User: My target is a 2Fe-2S ferredoxin-type domain-containing protein from Archangiaceae: MSSERSGEQVELQVGDEVLKVRSGERLIDICEHHLTCLTFSCRSASCGTCAIVVEQGMENLSPMDGLEAIVVEEVSEGRPNVRLACQVRVLGSACVRPLS

My starting design is a 91-residue minibinder: QRAKITKKNAKIMFRALIKYAKRQGGFDEALERLLEKIAERFGLEEAKNVPPEERLTALEEIFDYILESNDDDTAEDLSEIIDEVFKEVLS

Backbone model:
């Protein structure tokens, strides 16, 4: 299904953990309620500590803005499919893991 | 799940702020605000007197000097300053 309604359950894989979450939730809020392997430090998109690799479902994550893109340039060192988890809303099913 | 800001993260934040300000505008104001906040936070009053054309070089040297300590509390202080400048000047 290409459309997601806010509050609908979707599956989010974070590392080896599969979570059932609501469409539209921020990944940082999900991780406040579930112990995951994702770590967060920054109070904005600037620090890069929450960098993740999106293994599946990039199209199901909220779009990237200009600040996130610049920080991704600095932290990814050319690796594709990198996002900052603190800037992500989960709109549909996806699979992510920490950028190691 | 909060991670401590490391020296590497603080450097990434600094480079990202500079790159963003160069692309989107506010570069001179961002440098001035960084120097003002660093001077206040770390007691480096002379940083406020750096002429505009020397501000980036001075900031790079000050960042390296401050981060040479093995103390991640210092990296967090710098990260807070960088974040404040993003919000005040570049948002």
């Amino acid at each position: 299904m290409s459309s997601e309604r806010s509050g609908e359950q979707v599956e989010l894989q974070v590392g080896d953990e599969v979570l059932k979450v609501r469409s539209g939730e921020r990944l940082i809020d999900i991780c406040e309620h579930h112990l995951t392997c994702l770590t967060f430090s920054c109070r904005s998109a600037s620090c890069g500590t929450c960098a993740i690799v999106v293994e599946q479902g990039m199209e199901n994550l909220s779009p990237m803005d200009g600040l996130e893109a610049i920080v991704v340039e600095e932290v990814s060192e050319g690796r594709p499919n990198v996002r900052l988890a603190c800037q992500v809303r989960v709109l549909g099913s996806a699979c992510v893991r920490p950028l190691s | 799940q909060r991670a401590k800001i490391t020296k590497k993260n603080a450097k990434i934040m600094f480079r990202a702020l500079i790159k963003y300000a160069k692309r989107q505008g506010g570069f001179d104001e961002a440098l001035e605000r960084l120097l003002e906040k660093i001077a206040e936070r770390f007691g480096l009053e002379e940083a406020k007197n750096v002429p505009p054309e020397e501000r980036l070089t001075a900031l790079e040297e000050i960042f390296d000097y401050i981060l040479e300590s093995n103390d991640d509390d210092t990296a967090e202080d710098l990260s807070e300053i960088i974040d404040e400048v993003f919000k005040e000047v570049l948002s």

Where do they meet?

Model: The site combines a target loop, L38 to T49, with a target helix carrying hydrophobic L67, I70, V71 and V75 and acidic E73 and E74. The binder's N-terminal tail pairs with the backbone of target F40, its helix 1 spans loop and helix, and its helix 5 reaches target S44, S46 and L67. All structures and binding outcomes here are computed, and none has been measured.

User: Taking the best design so far as the parent each time, how does binding shift, if at all, with I12W/M13W?

Model: Predicted binding shifts sharply downward. In the parent's helix 1, I12 rests on target V75 and M13 on target S46 and C47. The variant cannot be placed reliably on the target. Two adjacent tryptophans probably crowd the interface, though either could be responsible.

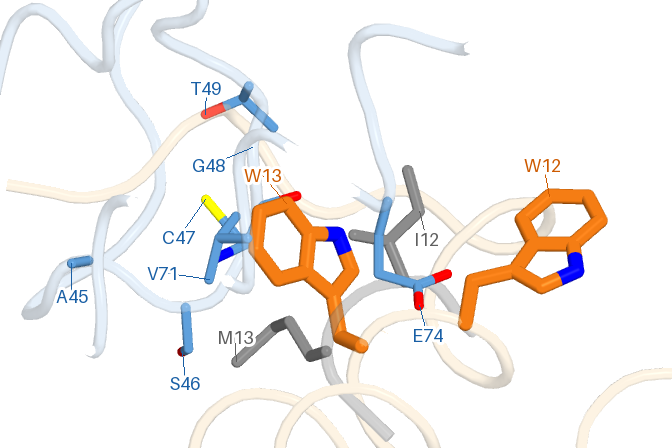
I12W/M13W laid onto the parent's pose near target S46, C47 and V71, with old side chains gray, new ones orange and target residues blue. Here and below, any dashes link polar atoms that lie close in one sampled model; the text counts only contacts that most of the models share.

User: I only have budget for variants that improve binding. Does N9Y/A16L qualify?

Model: It doesn't; predicted binding falls steeply. Binder N9 touches target T49 and A16 sits against target V71, both from helix 1. With larger residues at both positions, no dependable complex emerges, which suggests limited room at one or both.

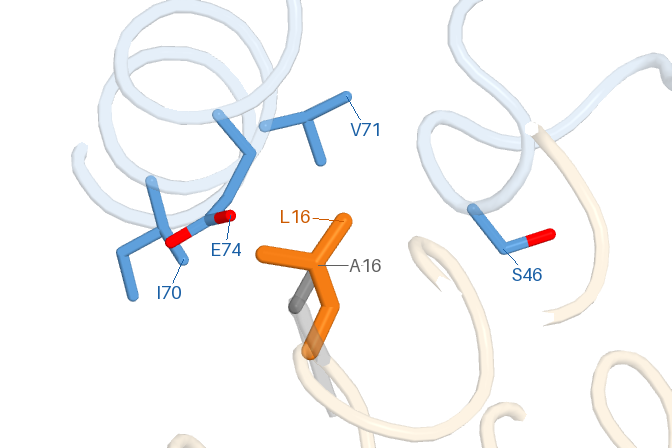
A16L beside target S46, I70, V71 and E74.

User: Does I5L/M13L gain or lose affinity compared with the parent?

Model: It is predicted to lose a great deal. I5, in the tail, only grazes target S41, C47 and T49, while M13 lies on target S46 and C47. Leucine keeps both positions hydrophobic, yet the binding mode becomes uncertain. Shape may matter here, since leucine branches where methionine is slim and flexible.

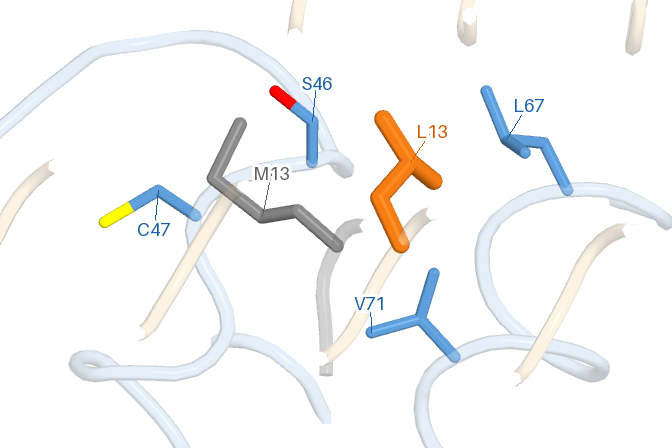
M13L beside target S46, C47, L67 and V71.

User: Does the binder bind better with N9H/Y20I?

Model: No, about the same in the prediction, so the parent stays. H9 still touches target T49, and I20 covers target L67 and I70 as the tyrosine does, although binder A3 loses a backbone hydrogen bond to target S41. That hydrophobic patch apparently doesn't require an aromatic ring.

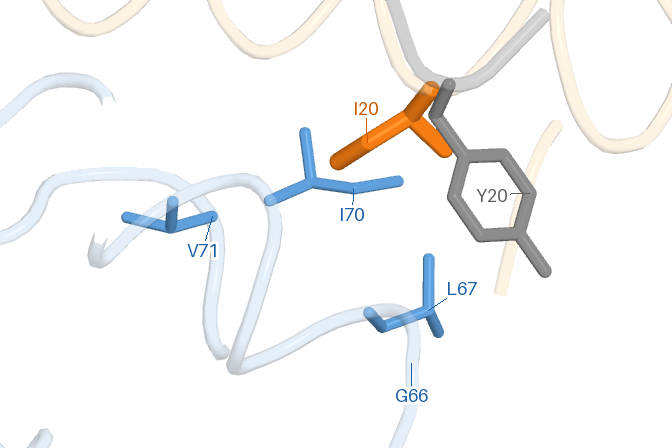
Y20I beside target G66, L67, I70 and V71.

User: Which direction does affinity move with N9W/A16L?

Model: Far downward, as modelled. No convincing pose replaces the contacts of N9 with target T49 and A16 with target V71. Both variants containing A16L fare badly, but both also put a large ring at position 9, so leucine cannot be singled out.

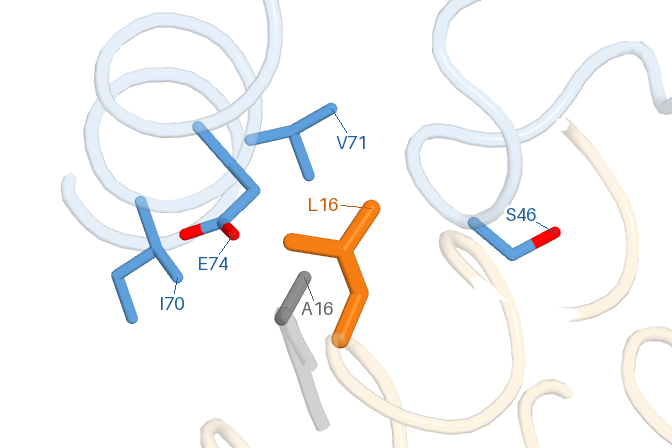
A16L with target S46, I70, V71 and E74 around it.

User: Would ordering Q1G/A16V give me a better binder than I have now?

Model: Yes, a better one by prediction, and it becomes the parent. Where alanine touches only target V71, V16 also reaches target I70 and E74. G1 gives up Q1's hydrogen bonds to the backbone of target C31, T36 and F40, and merely brushes T39 and F40. Binder R15 also loses its salt bridge to target E74. Valine filling a small hydrophobic space is a plausible source of the gain, but the two mutations aren't separated.

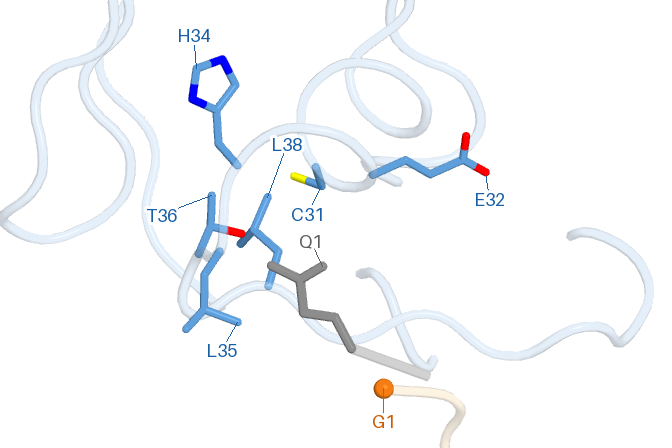
Q1G near target C31, T36 and L38.

User: How does binding shift with N9L/V16W?

Model: It shifts far downward in the prediction. In this parent, N9 hydrogen-bonds to the backbone of target C47, which a leucine side chain cannot do, and tryptophan is probably too big for valine's place against target I70, V71 and E74. The variant has no reliable pose to confirm either explanation.

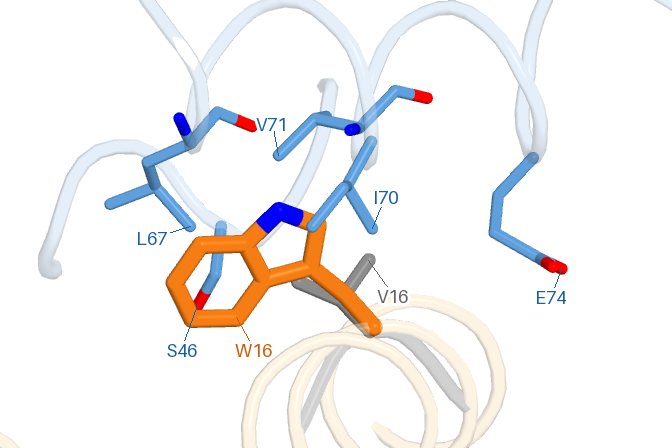
N9L/V16W laid onto the parent's pose, showing W16 near target I70, V71 and E74.

User: Does K19M earn a place in my budget?

Model: It doesn't; predicted binding drops heavily, and the complex is no longer well defined. K19, on helix 1, lays its carbon chain on target I70 and forms salt bridges with target E73 and E74. Methionine offers a similar chain without the charge, so this single mutation suggests the positive charge matters.

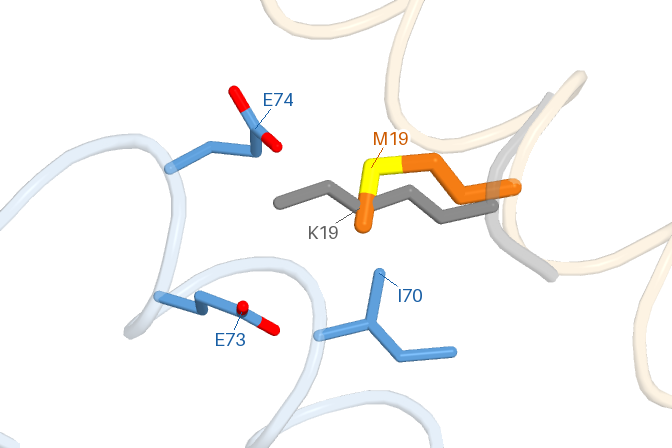
K19M beside target I70, E73 and E74.

User: Does E76W gain or lose affinity?

Model: Neither; predicted affinity is conserved, and the parent stays. E76, on helix 5, has no lasting contact with the target. Tryptophan reaches target R43, and binder R15 regains its salt bridge to target E74, but these additions bring no clear benefit.

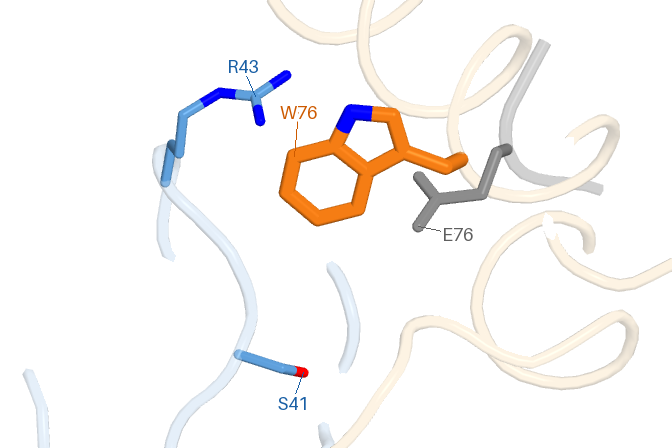
E76W near target S41 and R43.

User: Is binding better with R15G/E76K?

Model: No, it is predicted to be far worse, with no trustworthy pose. Glycine removes R15's packing on target E74 and tends to destabilize helices. Lysine at 76, where glutamate makes no steady contact, could put a positive charge near target R43. Either might contribute.

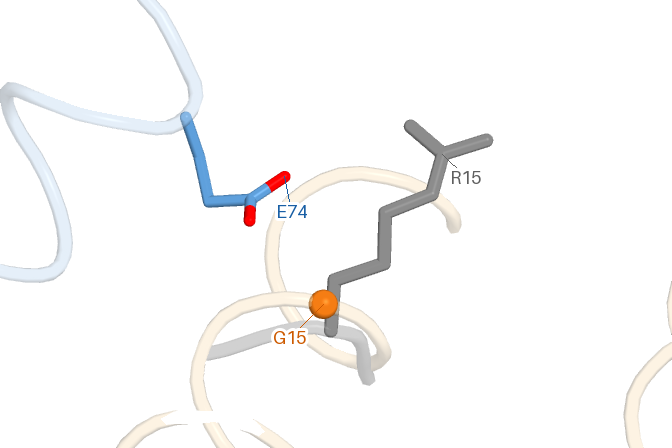
R15G beside target E74.

User: Which way does affinity move with E76N?

Model: Nowhere; the computed affinity stays put. Asparagine, like glutamate, makes no sustained contact with the target, so the charge here seems dispensable. The salt bridge from binder R15 to target E74 returns, again without a gain.

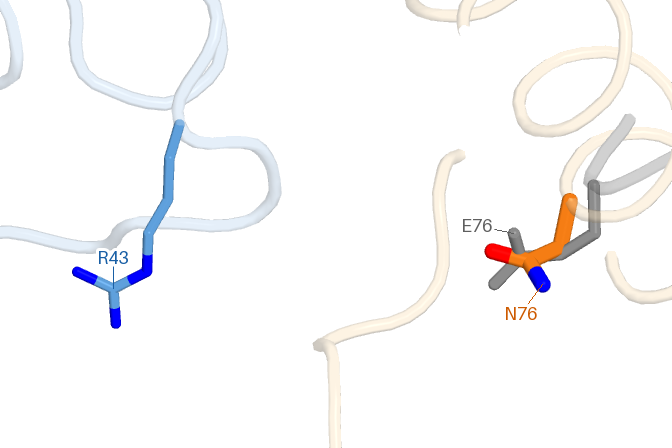
E76N near target R43.

User: Would ordering R15D/S79G give me a better binder?

Model: No, a worse one, the prediction says. R15 packs on target E74, whereas D15 sets a negative charge beside it, and repulsion is a likely cost. Position 79 engages the target neither before nor after, though glycine may loosen helix 5. Binder I5 also loses its contact with target C47.

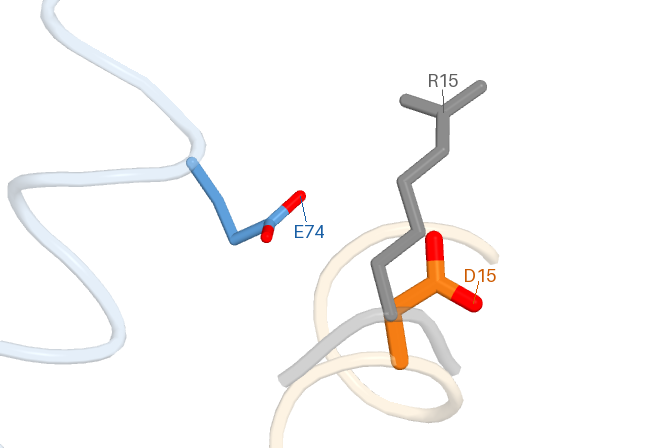
R15D beside target E74.

User: What shift, if any, comes with E76D/S79F?

Model: Predicted binding shifts downward. D76 stays clear of the target, while F79 reaches target S41 and C42, which serine doesn't. Binder R15 trades packing on target E74 for a salt bridge. These contacts don't explain the decline, and they show that touching more of the target need not help.

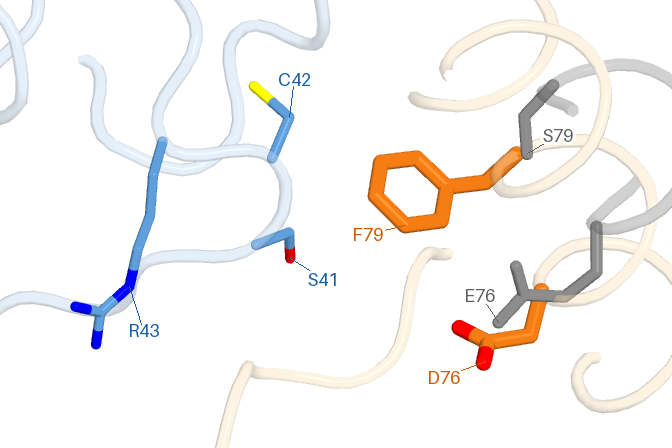
E76D/S79F near target S41, C42 and R43.

User: Does R15I/R23W qualify as an improvement worth paying for?

Model: It doesn't; predicted binding is flat. I15 still packs on target E74. W23, further along helix 1, keeps arginine's contact with target I70 and adds G66, but gives up the salt bridge to E73. Binder K19 loses its bridge to E73 too, and V16 its contact with E74. Added packing may offset the lost charge pairs, so neither arginine appears essential.

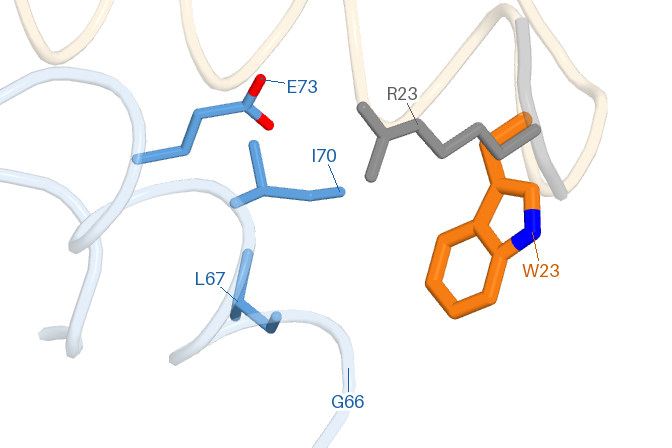
R23W beside target G66, L67, I70 and E73.

User: Does M13E/Y20Q gain or lose affinity?

Model: It loses heavily in the model, which finds no settled pose. Glutamate brings a charge to where M13 lies on target S46 and C47, and glutamine replaces Y20's hydrophobic cover over target L67 and I70. Burying a charge and uncovering that patch could both be costly.

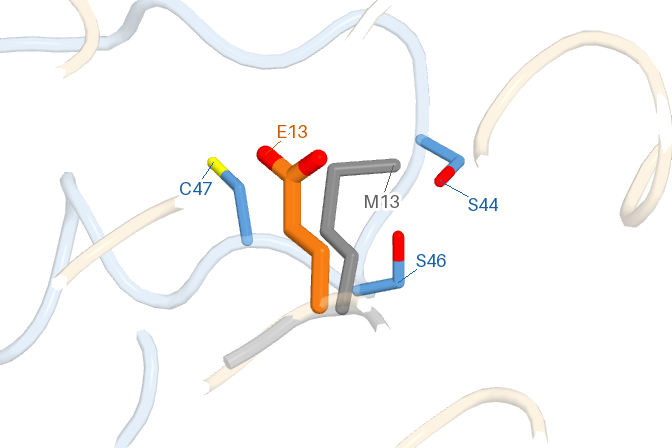
M13E beside target S44, S46 and C47.

User: Does the binder do better with E80D/F86L?

Model: No, predicted binding is about the same. On helix 5, position 80 stays out of contact, and L86 only skims target S46 where F86 rests on target L67. Binder R15 again swaps packing on target E74 for a salt bridge. The phenylalanine contact seems to contribute little in this parent.

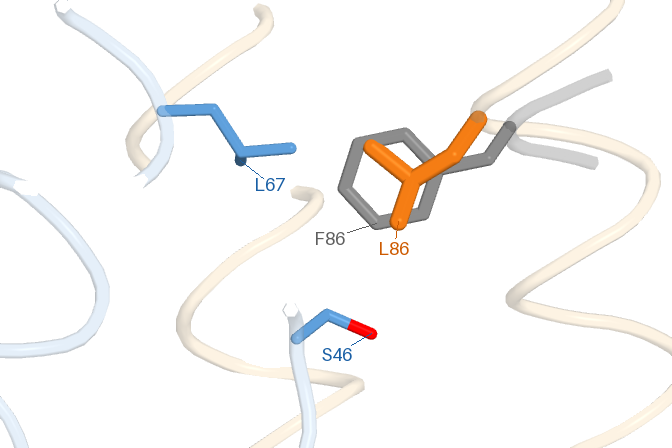
F86L near target S46 and L67.

User: Which direction does affinity take with R2Y/E76D?

Model: Upward, by prediction, making this the new parent. In the tail, R2 packs on target S41, while Y2 spreads across F40, S41 and C42. D76 forms a salt bridge with target R43 that glutamate lacks. Binder G1 gains a backbone hydrogen bond with target L38, and R15 its bridge to target E74. Replacing arginine may both improve packing and ease repulsion near target R43. E76D also appears in a losing variant, so tyrosine is an appealing explanation, but neither mutation is tested alone.

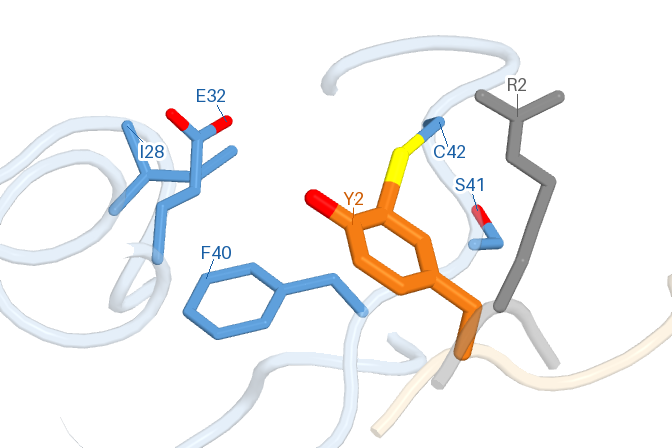
R2Y beside target F40, S41 and C42.

User: Would ordering M13Q give me a better binder than that?

Model: Yes, it is predicted to be better, and it is kept. Q13 preserves methionine's packing on target S46 and C47 and adds hydrogen bonds to S44 and S46. Binder A3 gains a hydrogen bond to target S41, I5 packs on that serine, and D83 bonds to the backbone of target R43. Meanwhile, Y2 loses target C42 and D76 its salt bridge. The gain belongs to this one mutation, probably because a slim, neutral amide suits the serine-rich loop. That would fit the poor showing of variants with bulky tryptophan, branched leucine or charged glutamate here, although each carries a second mutation.

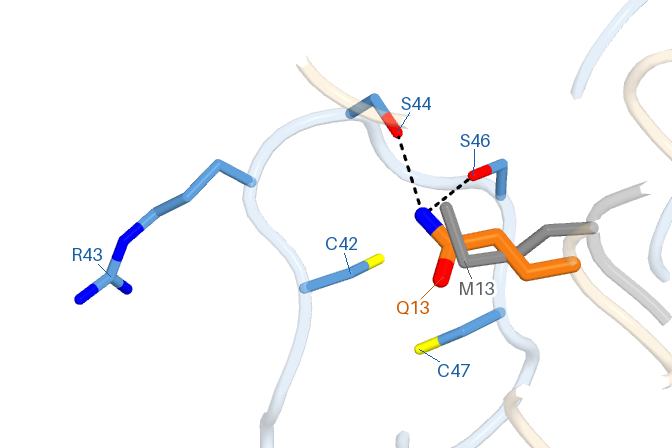
M13Q beside target R43, S44, S46 and C47.

User: Which design is best overall?

Model: The one carrying Q1G/R2Y/M13Q/A16V/E76D, which has a confidently modelled interface and is predicted to bind far better than the start: GYAKITKKNAKIQFRVLIKYAKRQGGFDEALERLLEKIAERFGLEEAKNVPPEERLTALEEIFDYILESNDDDTADDLSEIIDEVFKEVLS

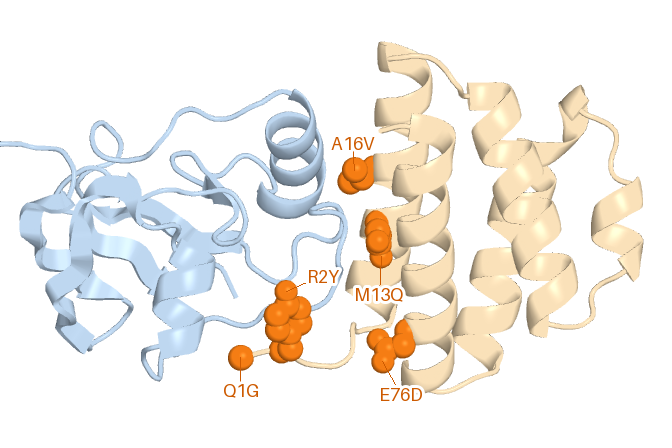
The final complex, with the target pale blue, the binder pale orange and side chains that differ from the start as orange spheres.

User: What does this target want from a binder?

Model: Along the target loop, the predictions favor hydrogen bonds with close packing. Binder positions 1 and 3 pair with the backbone of target L38 and F40, and tyrosine at 2 lies on F40, S41 and R43. Asparagine at 9 bonds to the backbone of target C47, aspartate at 83 to R43 and S44, and glutamine at 13, the best-isolated gain, to S44 and S46.

Along the target helix, they favor hydrophobic side chains of fitting size, edged with positive charge: isoleucine at 12 on target V75, compact valine at 16 on I70 and V71, tyrosine or isoleucine at 20 over L67 and I70, and lysine at 19 beside E74. Binder positions 15, 23, 76, 80 and 86 tolerate some substitutions.

They argue against removing the charge at 19. With less certainty, because these mutations come in pairs, they also disfavor bulky residues at 9, 12, 13 and 16, acids at 13 and 15, glutamine at 20, and glycine within the helices.